# Nanobody design against a DUF7674 domain-containing protein from Paenibacillaceae

Target sequence: MDYEELINYLLIQFPSLKEEYLENEHMHGLPHCVYETILVPEIEVWCKTKNDNNLVKLSDFLEELLLSDDSKIKEVVNVSVLEPIVLGSKDIIPYLSRHLHEVSQQELDYWQKRYSINDN

Starting nanobody binder, numbered sequentially rather than by an antibody scheme: DVQLVESGGGVVQPGGSLRLSCVASGYTISSAIMGWYRQAPGKEREKVAHITVGGKTYYADSAKGRFTISRDESKNTVYLQMNSLRPEDTAAYYCRALDFEEDRPYWGQGTLVTVSS

Nothing here is measured in a laboratory: the structures are computed, and each effect is a model's prediction.

## Step 1: Binder position 105

Is binding better after p.Pro105Arg, or not?

Result: Not. It is predicted to be worse. The binder's Pro105, in CDR3, rests against target Val79. With arginine, the complex cannot be modelled reliably. Proline restricts the backbone, so this version of the loop may depend on its stiffness.

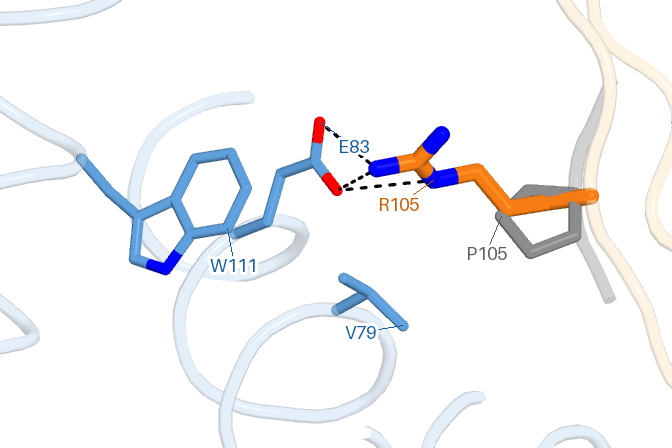
Close-up of p.Pro105Arg, with the old side chain gray, the new one orange, and target Val79, Glu83 and Trp111 blue. Dashes in these pictures mark polar contacts in a single prediction; the text follows the consensus of the predictions, so the two can differ.

## Step 2: Binder position 103

Is p.Asp103Tyr an upgrade over the running best for binding?

Result: No, it is a predicted downgrade. Asp103 in CDR3 sits against target Leu30 and His32 and hydrogen-bonds to the backbone of target His32 and Cys33. The tyrosine variant has no dependable placement, perhaps because a bulky ring cannot reproduce those close-range bonds.

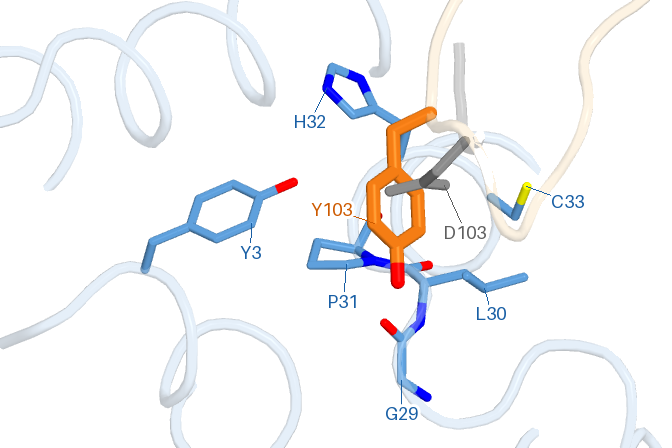
p.Asp103Tyr laid onto the earlier pose, near target Leu30, Pro31, His32 and Cys33.

## Step 3: Binder position 103

True or false: p.Asp103Leu would cost the binder some of its binding to the target.

Result: True, binding is predicted to weaken. Leucine is closer to aspartate in shape, but its side chain cannot hydrogen-bond to the target backbone. The binding mode is again uncertain, suggesting that polar chemistry matters here.

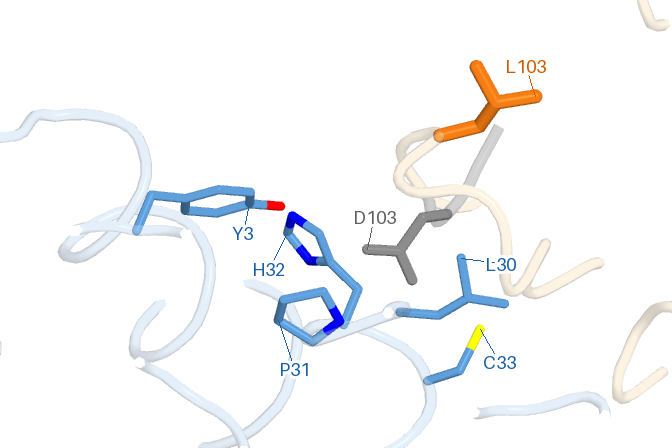
p.Asp103Leu superimposed on the earlier pose, beside target Leu30, His32 and Cys33.

## Step 4: Binder position 98

Is complex formation with the target favoured or disfavoured by p.Leu98Ile?

Result: Disfavoured, according to the prediction. Leu98 in CDR3 lies against target Cys33 and Glu36, while the isoleucine variant yields no trustworthy complex. Isoleucine is similarly hydrophobic but branches nearer the backbone, so shape may be the difficulty.

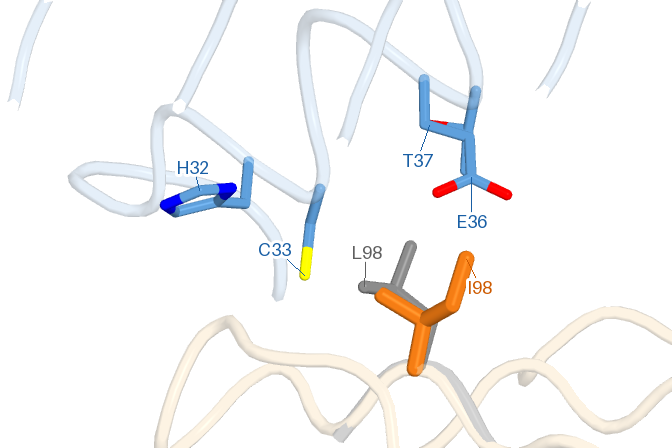
p.Leu98Ile laid onto the earlier pose, near target His32, Cys33, Glu36 and Thr37.

## Step 5: Binder position 96

What does p.Arg96His do to the binder's affinity for the target?

Result: It lowers the predicted affinity. Arg96, at the base of CDR3, forms a salt bridge with target Glu36. Histidine is shorter and usually neutral, so it probably cannot sustain that pairing. The variant's position on the target is unresolved.

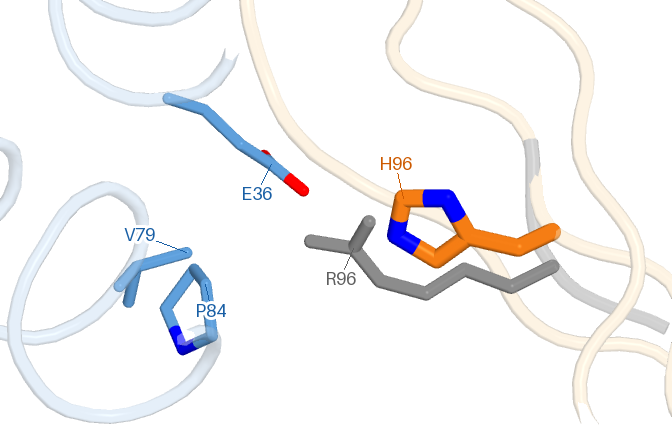
p.Arg96His with target Glu36, Val79 and Pro84.

## Step 6: Binder positions 33 and 100

Is binding better after p.Ile33Tyr/p.Phe100Asn, or not?

Result: Not. The model makes it worse. Ile33 in CDR1 touches target Thr37, and Phe100 in CDR3 spreads across target His26, Met27, Leu30 and Cys33. The variant has no reliable fit. Tyrosine may crowd its site, or asparagine may cover too little, but the two effects cannot be separated.

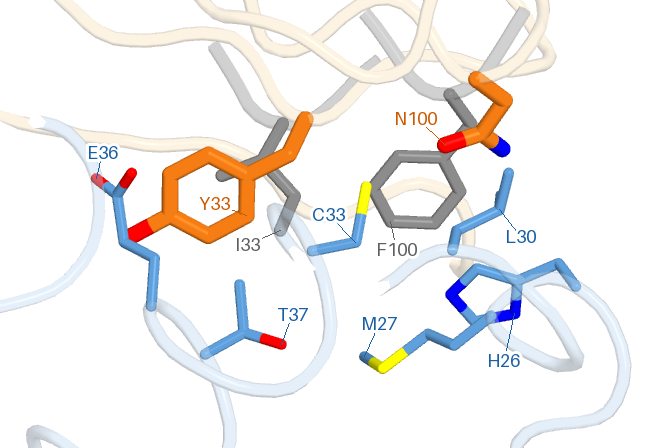
p.Ile33Tyr/p.Phe100Asn with target His26, Met27, Leu30, Cys33 and Thr37.

## Step 7: Binder position 96

Is p.Arg96Ile an upgrade over the running best for binding?

Result: No, it is computed to be a downgrade, with an uncertain complex. Isoleucine has neither arginine's reach nor its positive charge, which plausibly leaves target Glu36 without a partner.

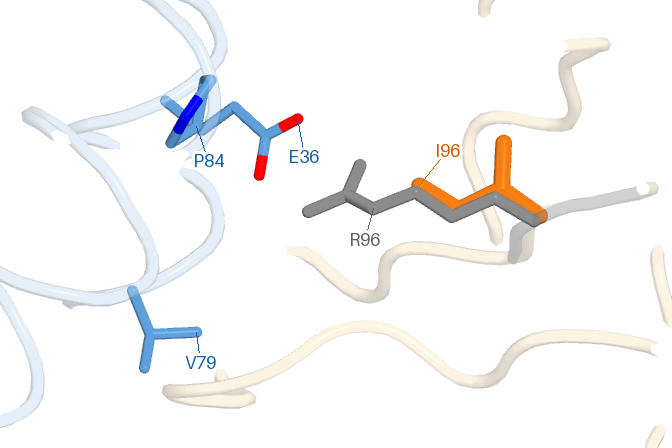
p.Arg96Ile placed on the earlier pose, near target Glu36, Val79 and Pro84.

## Step 8: Binder position 100

True or false: p.Phe100Pro would cost the binder some of its binding to the target.

Result: True, a loss of binding is expected. Proline's small ring is unlikely to span the target patch from His26 to Cys33 as phenylalanine does, and it may also bend the loop. No convincing arrangement emerges.

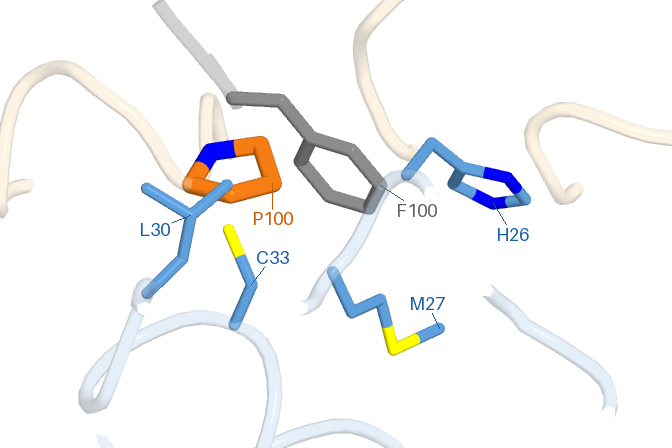
p.Phe100Pro overlaid on the earlier pose, beside target His26, Met27, Leu30 and Cys33.

## Step 9: Binder position 53

Is complex formation with the target favoured or disfavoured by p.Val53Ile?

Result: Favoured in the prediction, so Ile53 joins the running best. Val53 in CDR2 leans on target His26, whereas the slightly larger isoleucine only grazes it. The contacts do not explain the gain.

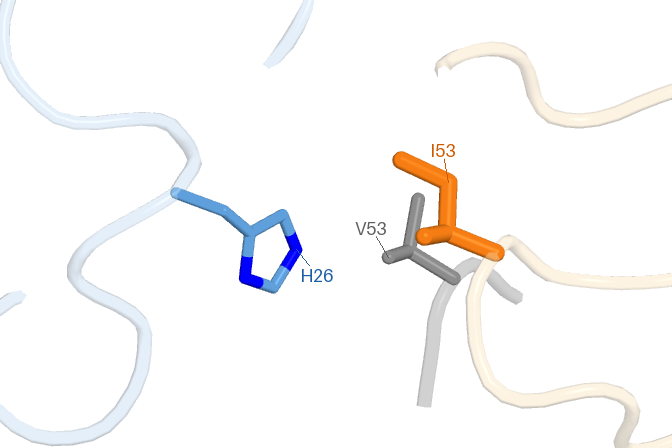
p.Val53Ile next to target His26.

## Step 10: Binder position 100

What does p.Phe100Asp do to the binder's affinity for the target?

Result: It sharply lowers the predicted affinity. A short, charged side chain replaces the ring that covers target His26, Met27, Leu30 and Cys33, and the model finds no credible complex. As with asparagine and proline, the loss of a broad nonpolar surface is a likely cause.

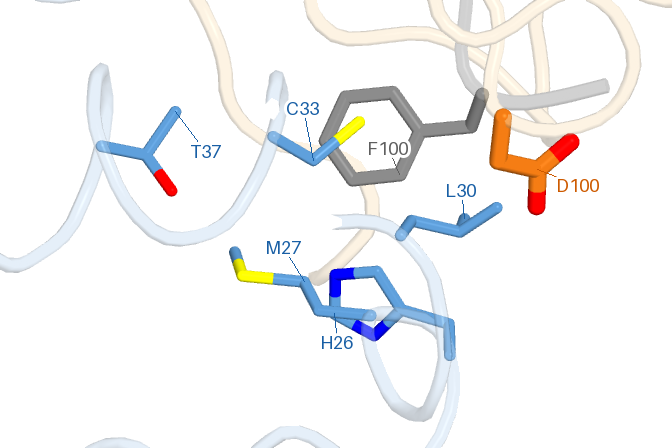
p.Phe100Asp with target His26, Met27, Leu30, Cys33 and Thr37.

## Step 11: Binder position 99

Is binding better after p.Asp99Met, or not?

Result: Not. It is predicted to be far worse. Asp99 in CDR3 only brushes target Cys33, yet methionine leaves the docking uncertain. So marginal a contact explains little, but a long hydrophobic side chain might disturb the loop between the binder's Leu98 and Phe100.

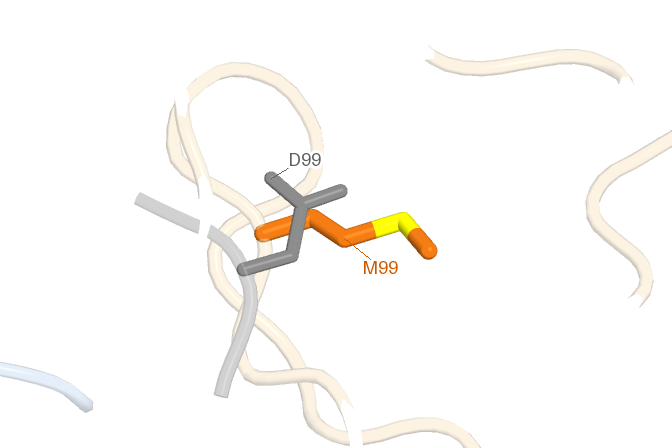
p.Asp99Met, with no target residue close enough to be drawn.

## Step 12: Binder position 99

Is p.Asp99Ser an upgrade over the running best for binding?

Result: Yes, it is a large predicted upgrade, and Ser99 is carried forward. Like aspartate, serine just skims target Cys33, so direct contact does not account for the gain. A small, uncharged polar group may support the loop's shape better.

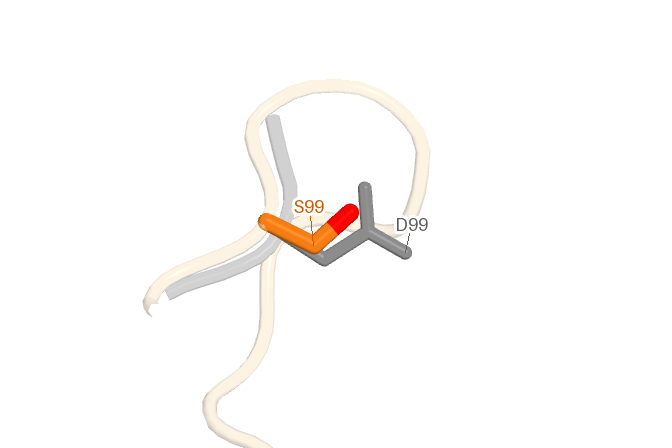
p.Asp99Ser, with no target residue near enough to appear.

## Step 13: Binder position 99

True or false: p.Ser99Ala would cost the binder some of its binding to the target.

Result: True, and the predicted loss is large. Serine's faint contact with target Cys33 disappears and the binder shifts. Its Leu98 leaves target Cys33 and Glu36 for His32, its Phe100 loses target Met27, and its Ile33 now meets target Cys33. Alanine lacks only serine's hydroxyl, suggesting that a polar group here helps position the neighbouring side chains.

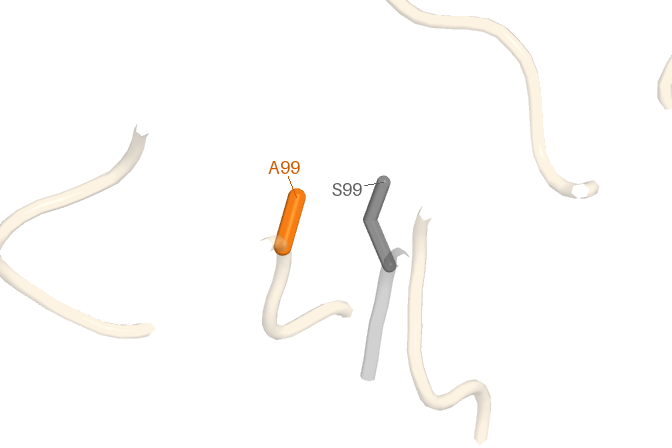
p.Ser99Ala, with no target residue within drawing range.

## Step 14: Binder position 96

Is complex formation with the target favoured or disfavoured by p.Arg96Val?

Result: Strongly disfavoured in the model, which cannot place the variant with confidence. Short, neutral valine cannot form arginine's salt bridge to target Glu36. Together with histidine and isoleucine, it points to a need for length and positive charge.

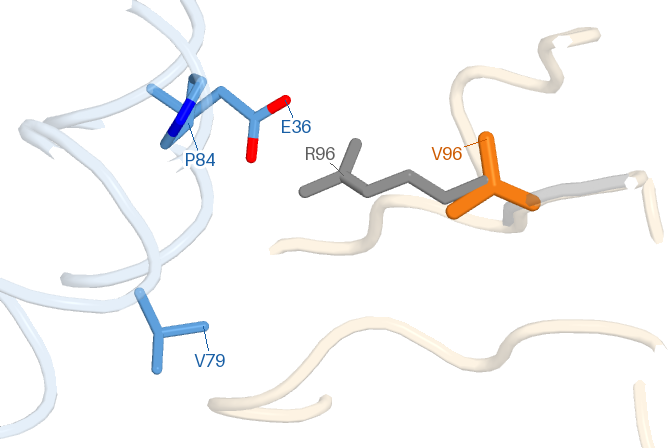
p.Arg96Val laid onto the earlier pose, near target Glu36, Val79 and Pro84.

## Step 15: Binder position 105

What does p.Pro105Arg do to the binder's affinity for the target?

Result: It raises the predicted affinity, and Arg105 enters the running best. Arginine keeps proline's contact with target Val79 and adds a salt bridge to target Glu83. The same replacement fares worse in step 1, before the binder has Ile53 and Ser99. Those changes may steady the complex enough for the new charge pair to pay off.

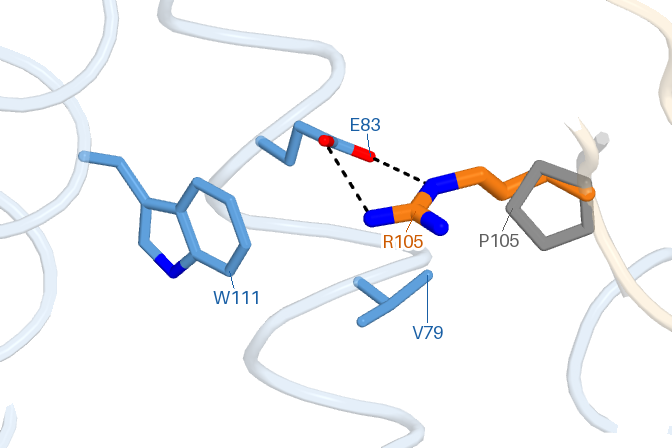
p.Pro105Arg with target Val79, Glu83 and Trp111.

## Step 16: Binder positions 102 and 104

Is binding better after p.Glu102Thr/p.Arg104Tyr, or not?

Result: Better, yes, by prediction, and both CDR3 replacements are kept. Neither glutamate nor threonine at 102 touches the target consistently. Arg104, salt-bridged to target Glu75 in the starting design, hardly reaches it in the running best. Tyr104 lies against target His32, Glu75 and Val79 and hydrogen-bonds to Glu75. That is a plausible source of the gain, although neither replacement is tested alone.

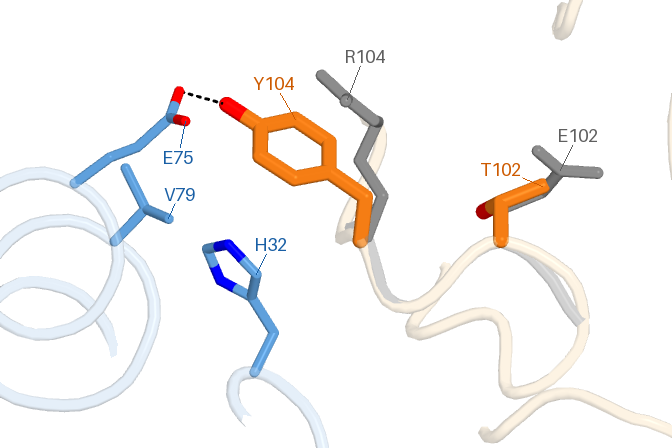
p.Glu102Thr/p.Arg104Tyr with target His32, Glu75 and Val79.

## Step 17: Binder position 104

Is p.Tyr104Gly an upgrade over the running best for binding?

Result: No, it is a steep predicted downgrade. Glycine gives up tyrosine's packing against target His32, Glu75 and Val79 and its hydrogen bond to Glu75. The binder's Trp107 also loses a hydrogen bond to target Tyr115. This supports a real role for the tyrosine, though glycine's flexibility may add to the loss.

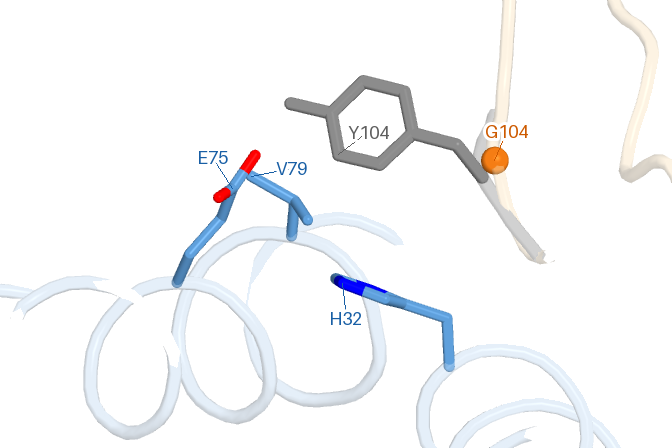
p.Tyr104Gly with target His32, Glu75 and Val79.

## The final design

The best design overall comes from step 16 and carries p.Val53Ile/p.Asp99Ser/p.Glu102Thr/p.Arg104Tyr/p.Pro105Arg. It is predicted to bind far better than the starting nanobody, and its interface is modelled with confidence.

Final sequence: DVQLVESGGGVVQPGGSLRLSCVASGYTISSAIMGWYRQAPGKEREKVAHITIGGKTYYADSAKGRFTISRDESKNTVYLQMNSLRPEDTAAYYCRALSFETDYRYWGQGTLVTVSS

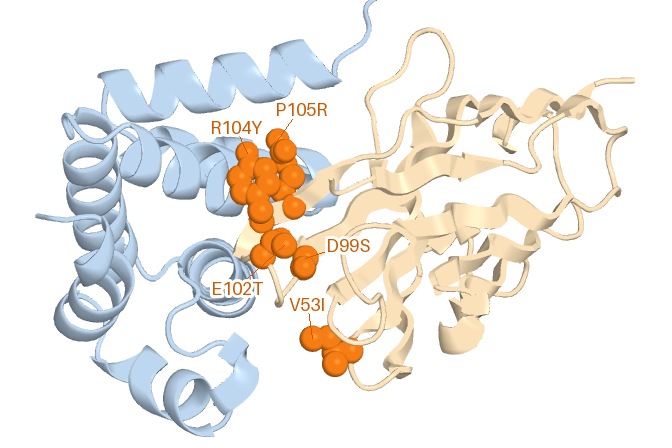
The whole final complex, with the target pale blue, the binder pale orange and side chains that differ from the start as orange spheres.

## What this target wants from a binder

The predictions favour an interface led by CDR3. Binder position 100 suits a broad aromatic ring over target His26, Met27, Leu30 and Cys33, and position 98 suits leucine against target Cys33 and Glu36. Position 103 favours aspartate, which hydrogen-bonds to the backbone of target His32 and Cys33. Tyrosine at 104 combines packing with a hydrogen bond to target Glu75.

The target's acidic residues favour long, positive partners. In the final model, the binder's Arg96 pairs with target Glu36 and Glu83, and its Arg105 also pairs with Glu83, though Arg105 helps only in the design already carrying Ile53 and Ser99. Those two are favoured despite minimal contact.

The binder's framework contributes too, although no step alters it. Its Tyr37, Arg45, Lys47 and Trp107 gather around target Leu87, while its Glu44 and Arg45 between them reach target Lys90, Tyr115 and Ser116. Its Trp107 also hydrogen-bonds to target Glu83 and Tyr115.

In the binder, the predictions argue against shorter, neutral residues at 96, isoleucine at 98, nonpolar residues at 99, small residues at 100, tyrosine or leucine at 103, and glycine at 104.